The target was an anti-sigma factor antagonist from actinomycetes, possibly a single domain of the full protein.

Target sequence: MSFDATLDMAGRTATIRLAGSLDTATAPMFREVIEQASTGPLELLVLNMENLSYMSSAGLRCLLFARQKMGEDTRVMVLGANPEVSRTIRLTGFDQSITMSRHVAD

Its site spanned helices and neighboring loops, with a nonpolar patch (L60, L64, L91, F94) among polar residues such as S57 and T88 and the charged R61, E84 and R87. The starting design, an 87-residue minibinder, met it with helices 1 and 2.

Starting sequence: MKKKKKSEEEELKEIAELIDILESVQEKIREYVKEKGKDSEEYIRELERRIQDALEEYLENPEAPRNPTDIGEYLKDKALEKVKKLQ

Computed backbone of the complex, before any changes:
């Protein structure tokens, strides 16, 4: 079972690249990276999910944490989520609070 | 560029309630399947996908009540149907 969350900071944009499976066992690692990203002022948080194969409700809890932690003035964007993960995010209504894009930025 | 409304807090609260419901249903399934000795990760993930399918079906019905209690009952009923097939 593998999971990875890698943070890259560029100016006022933070990018977290997720890979593998996001579930109850791996959510704490993602939460820790979100906290690291929140230590400075951000205009944009990008969650790159193109290599994320699975996300349980624990992942949704992490998204809620990220939205709340970053505050209203930071845009949160999900890039490249596969159809199942994208559906899970949209089913809870997150697509009204988080911007969803099907493609990694060109 | 951003449009913020005072209802964002309400939206996040509703999202949190749905997440609570999903977590509760998933936890019950894990407990039941573990008691039956059939708790492989692949099977658990399949059941979680089926619960998400049930939520999608529920929310696509414009006449379905959108409160957490009715949603939770529907998901639990569907989960019990799928888990009974294990036996």
């Amino acid at each position: 079972m593998s999971f990875d969350a890698t943070l890259d900071m560029a100016g006022r944009t933070a990018t977290i690249r997720l890979a593998g499976s996001l579930d109850t066992a791996t959510a704490p690692m993602f939460r820790e990276v979100i906290e690291q990203a929140s230590t400075g002022p951000l205009e944009l948080l990008v969650l790159n999910m193109e290599n994320l194969s699975y996300m349980s409700s624990a992942g949704l809890r992490c998204l809620l944490f990220a939205r709340q932690k970053m505050g209203e003035d930071t845009r949160v964007m999900v890039l490249g989520a596969n159809p199942e993960v994208s559906r899970t995010i949209r089913l809870t209504g997150f697509d009204q609070s988080i911007t969803m894009s099907r493609h990694v930025a060109d | 560029m951003k449009k913020k409304k005072k209802s964002e807090e309400e939206e996040l609260k509703e999202i949190a309630e749905l997440i609570d419901i999903l977590e509760s249903v998933q936890e019950k399934i894990r407990e039941y399947v573990k008691e039956k000795g059939k708790d492989s990760e692949e099977y658990i993930r399949e059941l979680e996908r089926r619960i998400q399918d049930a939520l999608e079906e529920y929310l696509e019905n414009p006449e379905a009540p959108r409160n957490p209690t009715d949603i939770g009952e529907y998901l639990k009923d569907k989960a019990l149907e799928k888990v009974k097939k294990l036996q």

Every structure and outcome here was computed, so all statements about binding are predictions. Each step applied mutations to the working design, the best so far, and was compared with it. Mutations always refer to binder residues.

Step 1 made R45F and Q52N in helix 2, and the variant ranked lower. Phenylalanine rested against target Y54 and M1 but could not supply arginine's hydrogen bond to target S21. The shorter asparagine kept the hydrogen bond to target T88 while giving up glutamine's packing against T88 and L91. Either loss could have mattered.

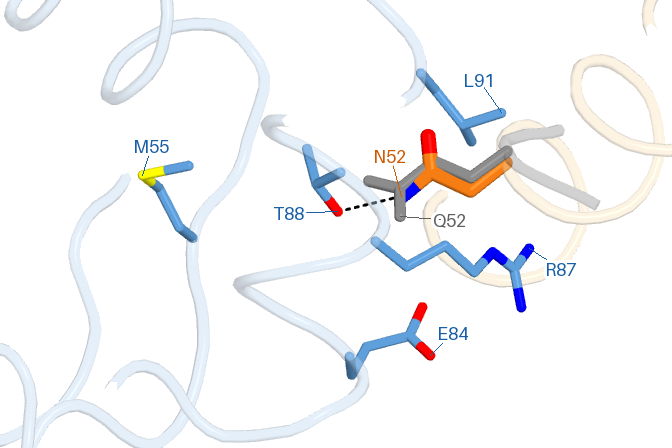
Q52N near target T88 and L91, with the old side chain gray, the new one orange and target residues blue. Throughout, dashed lines are the polar contacts of just the one model drawn; the text goes by what most predictions agree on, which may be fewer bonds.

Step 2, E23L with R45L, underperformed in silico. In helix 1, leucine traded a salt bridge to target R61 for nonpolar contact with S57, A58 and R61. Binder L45 still lay against target Y54 but had no hydrogen bond to S21. The added packing apparently did not repay the lost polar interactions.

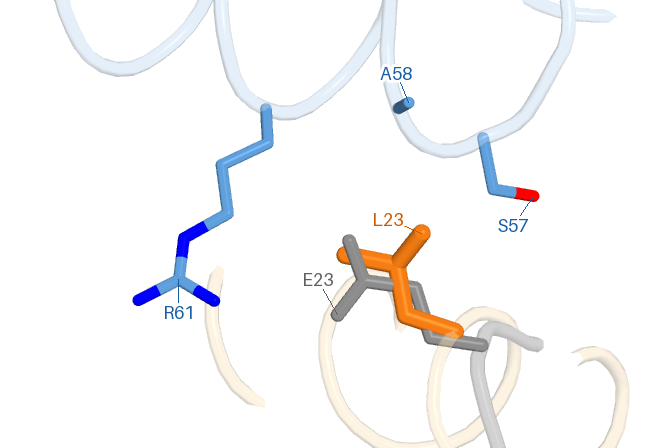
E23L beside target S57, A58 and R61.

With M1V and E23R, step 3 was far less likely to bind, by the model, and gave no reliable pose. Binder M1 had made no lasting contact, whereas E23 had paired with target R61. Charge repulsion between the arginines was the likelier cause, though it was not isolated.

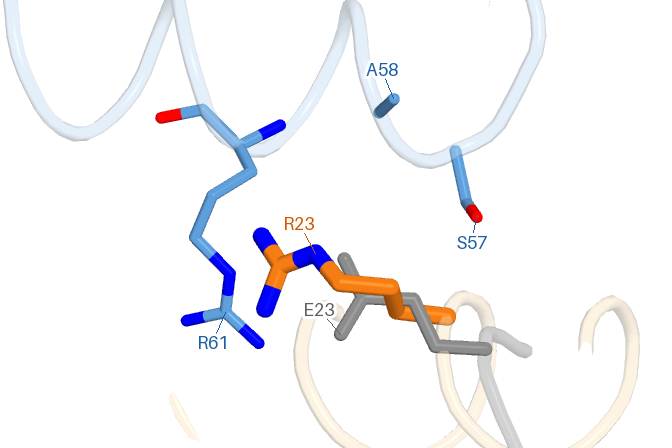
E23R laid onto the earlier design's pose, near target S57, A58 and R61.

Step 4 introduced E11K and Q26E in helix 1 and ranked far higher, so both were carried forward. Binder E26 kept the hydrogen bond to target S57, which a charged acceptor may strengthen, while K11 only grazed target Q96. Elsewhere, binder E8 gained a hydrogen bond to target S97 and no longer sat near the like-charged E72. These shifts may have helped, but neither mutation could be credited alone.

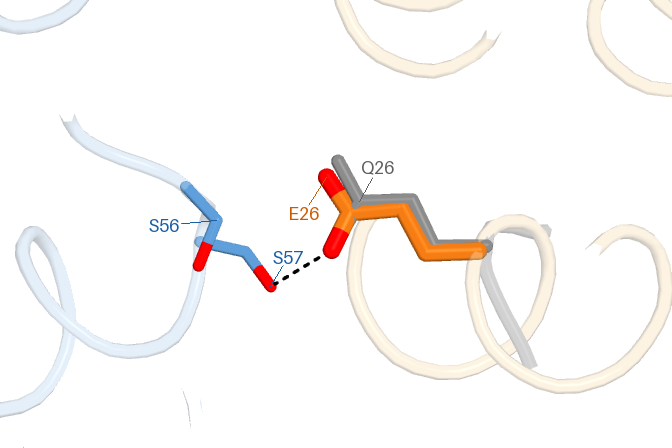
Q26E beside target S56 and S57.

In step 5, E41K and L55M in helix 2 outperformed the working design in silico and became part of it. Position 41 went from brushing target M1 to no persistent contact, and the flexible methionine lay against target L91 as leucine had. The new contacts were in helix 1: binder K5 met target E72, K11 hydrogen-bonded to the Q96 backbone, and L22 settled against S57. This suggested a subtly better seating of the whole binder.

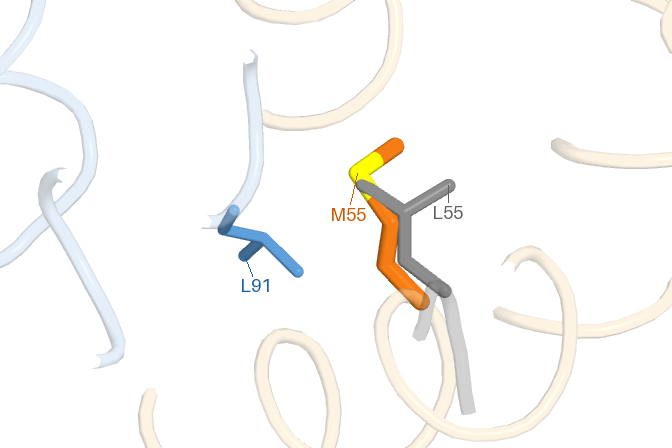
L55M against target L91.

Step 6 paired L18T with R49K and ranked much lower. The smaller threonine still touched target T92 from helix 1. In helix 2, arginine had formed a salt bridge with target E84 and packed against Y54 and E84, whereas lysine hardly reached E84 or R87. Binder R45 also lost its hydrogen bond to target S21. Positive charge alone seemed insufficient at position 49, perhaps because arginine's reach and flat guanidinium group mattered.

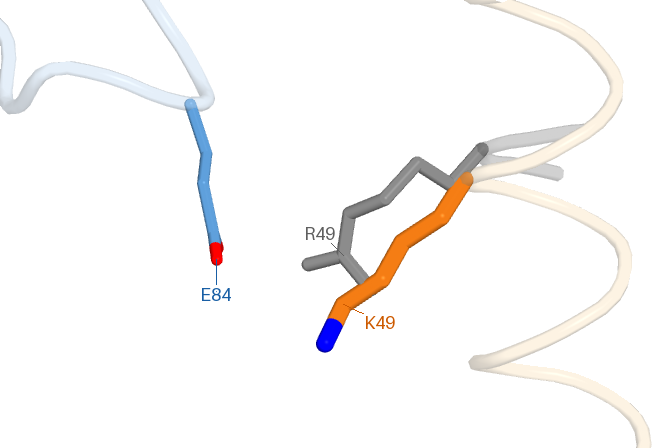
R49K near target E84, with the old binder laid onto the new pose.

Q52N and T69A made up step 7, which underperformed by a wide margin in silico. Binder position 69, in helix 3, had no regular target contact before or after. N52 retained the hydrogen bond to target T88 and contact with L91, but lost glutamine's packing on T88 and its hydrogen bond to the backbone of target M55. Shortening probably loosened this junction, though T69A could have affected the binder's fold.

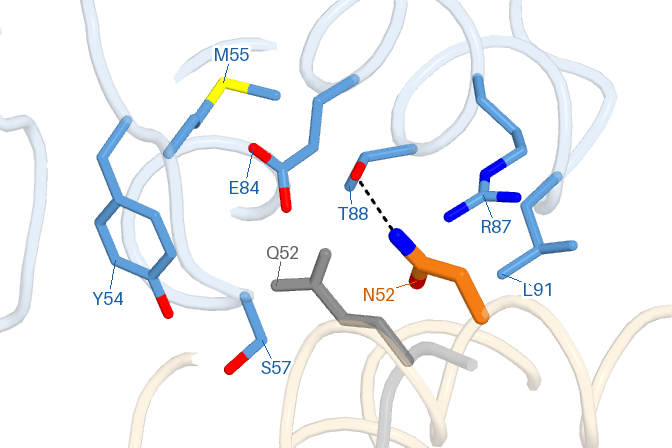
Q52N among target M55, T88 and L91.

Step 8 combined I15T with Q52N and was less likely to bind, by the model. In helix 1, isoleucine had covered target T92, G93 and F94. Threonine hydrogen-bonded to the T92 backbone and still touched T92 and F94, but left G93. Binder N52 kept only its contact with target L91. The new hydrogen bond and extra packing by binder A16 and I19 apparently did not offset these losses.

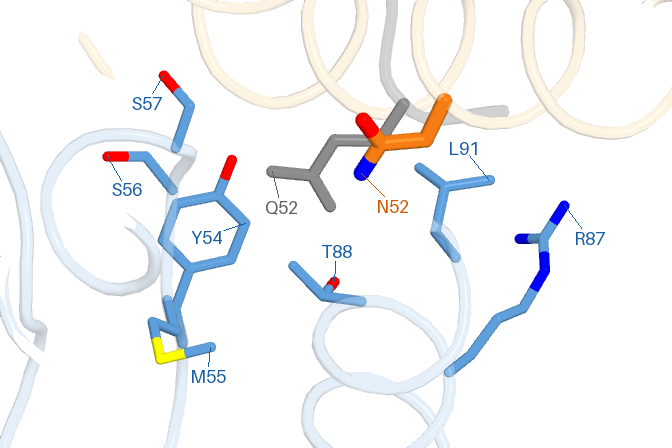
Q52N with target M55, S57, T88 and L91.

Step 9 brought in R49I and Q52K, and the design ranked lower. Isoleucine gave up the contacts with target Y54 and E84 and merely skimmed R87. Binder K52 took over the salt bridge to target E84, hydrogen-bonded to T88 and lay against R87 and L91, but lost the bond to the M55 backbone. Binder R45 also let go of target S21 and Y54, so relocating the salt bridge did not preserve the surrounding network.

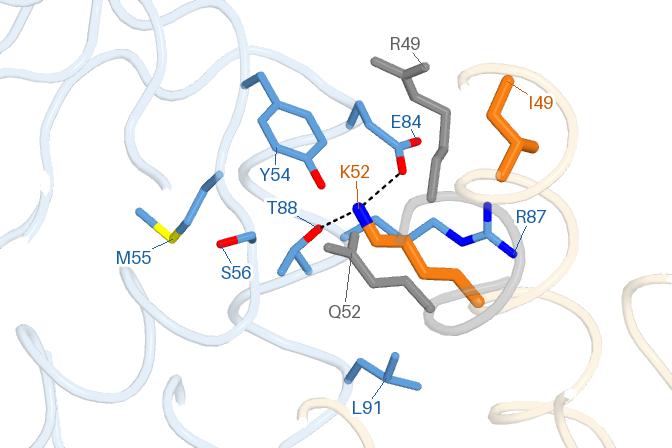
Q52K and R49I near target Y54, E84, R87, T88 and L91.

The step 10 mutations, K5G and I15T, underperformed in silico. Glycine removed the contact between the start of helix 1 and target E72, and may have weakened the helix. Binder T15 again exchanged contact with target G93 for a hydrogen bond to the T92 backbone, while E8 and K11 lost their bonds to target S97 and Q96. Both threonine variants were consistent with a preference for a larger nonpolar residue here.

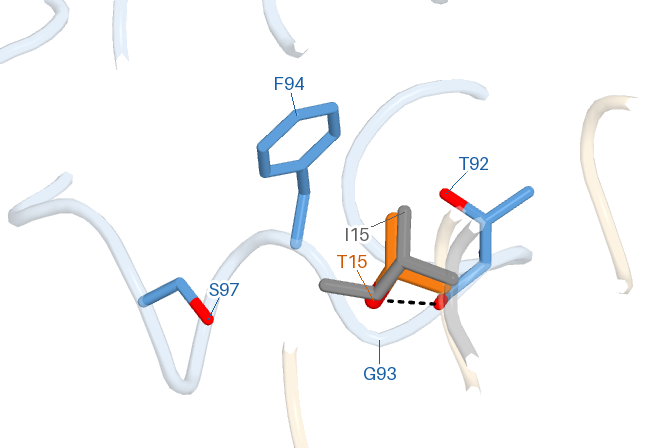
I15T beside target T92, G93 and F94.

For step 11, K5R and E26D, the model judged binding less likely. Binder R5 did not keep lysine's contact with target E72. The shorter D26 still hydrogen-bonded to target S57, against which binder E23 now packed and L22 no longer did. These modest changes did not clearly explain the decline.

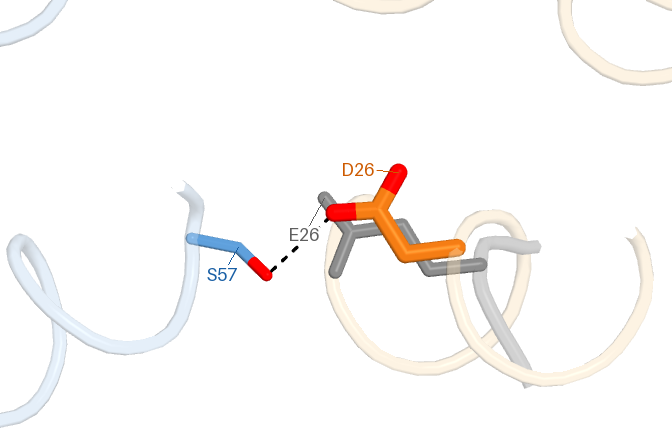
E26D beside target S57.

Step 12 tested L18E and Q52M, which ranked far lower. Binder E18 still touched target T92, but put a charge where a nonpolar side chain had been. Methionine at position 52 lay against target S57 and T88 without glutamine's hydrogen bonds. Binder M55 lost contact with target L91, which binder L59 picked up. Both a partly buried charge and unsatisfied polar groups could have contributed.

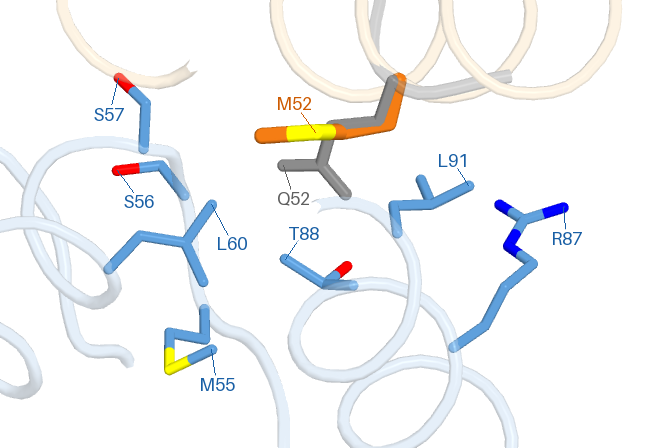
Q52M among target M55, S57, T88 and L91.

L12F and I19W, in step 13, greatly underperformed in silico, and no dependable pose emerged. In helix 1, L12 had fitted against target L64 and R67, and I19 against L60, R61 and L64. The aromatic rings were probably too bulky for this close-packed face.

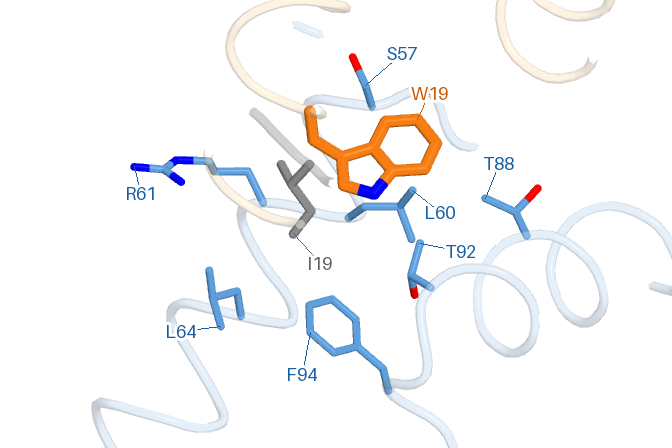
I19W with target L60, R61, L64 and F94.

Step 14 used A16Y and I19Y and was much less likely to bind, by the model, which could not place the binder with confidence. Binder A16 had sat just within reach of target R61 and L64, one helical turn from I19. Crowding was again a plausible cause, although position 19 was never changed alone.

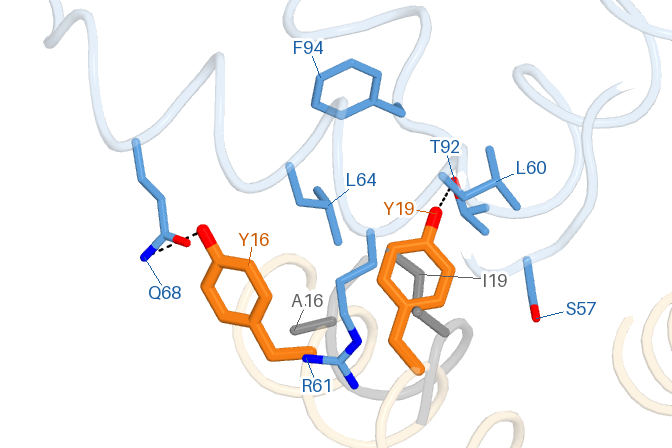
I19Y and A16Y near target L60, R61, L64 and Q68.

Step 15, D20G with Q52R, ranked about level with the working design, which was retained. Glycine removed a salt bridge from helix 1 to target R61, leaving the one from binder E23. R52 preserved glutamine's hydrogen bond to target T88 and packing against T88 and L91, and bonded to Y54 in place of the M55 backbone. Both mutations may have been tolerated, or a gain may have masked a loss.

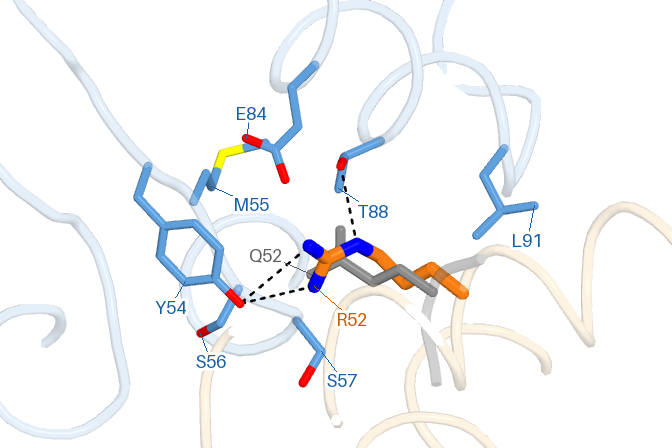
Q52R among target Y54, M55, T88 and L91.

Step 16 joined Q52N to E56R and ranked far lower. Binder N52 touched only target L91. In helix 2, E56 had packed against target R87 and L91 and formed a salt bridge with R87. Arginine lost these contacts and placed a positive charge near R87, which probably compounded the lost hydrogen bonds at position 52.

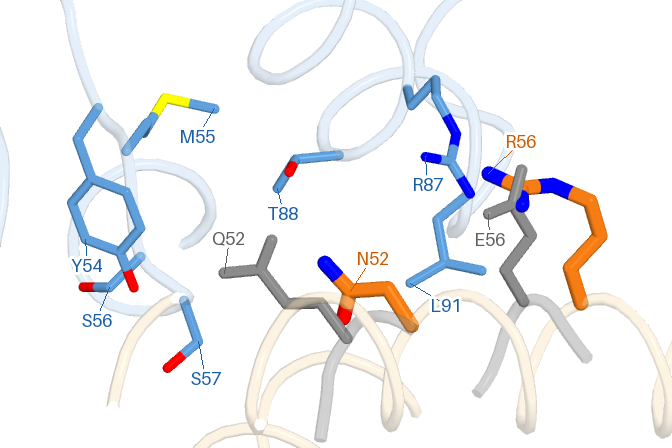
Q52N and E56R near target R87, T88 and L91.

The best design overall came from step 5 and carried E11K, Q26E, E41K and L55M. It far outperformed the starting design in silico, with a confidently predicted interface.

Final sequence: MKKKKKSEEEKLKEIAELIDILESVEEKIREYVKEKGKDSKEYIRELERRIQDAMEEYLENPEAPRNPTDIGEYLKDKALEKVKKLQ

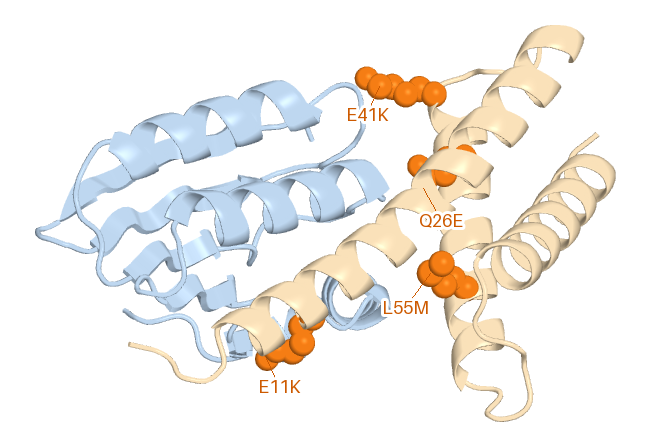
The final complex, with the target pale blue, the binder pale orange and side chains that differ from the start as orange spheres.

The predictions favored a compact nonpolar face on helix 1, with binder L12, I15, L18 and I19 covering target L60, L64, T92 and F94, and binder M55 in helix 2 against target L91. Around this core they favored matched charges: binder E23 toward target R61, D53 and E56 toward R87, and R49 toward E84. Binder R45 suited target S21, D23 and Y54, and binder E26 suited target S57. Position 52 did best with a long polar side chain that both hydrogen-bonded to and packed against target T88, as glutamine and arginine did.

Because mutations came in pairs, each preference remained an inference. The patterns to avoid, by the model, were aromatic bulk at binder positions 12, 16 and 19, polar replacements at 15 and 18, loss of arginine at 45 or 49, asparagine at 52, and positive charges facing target R61 or R87.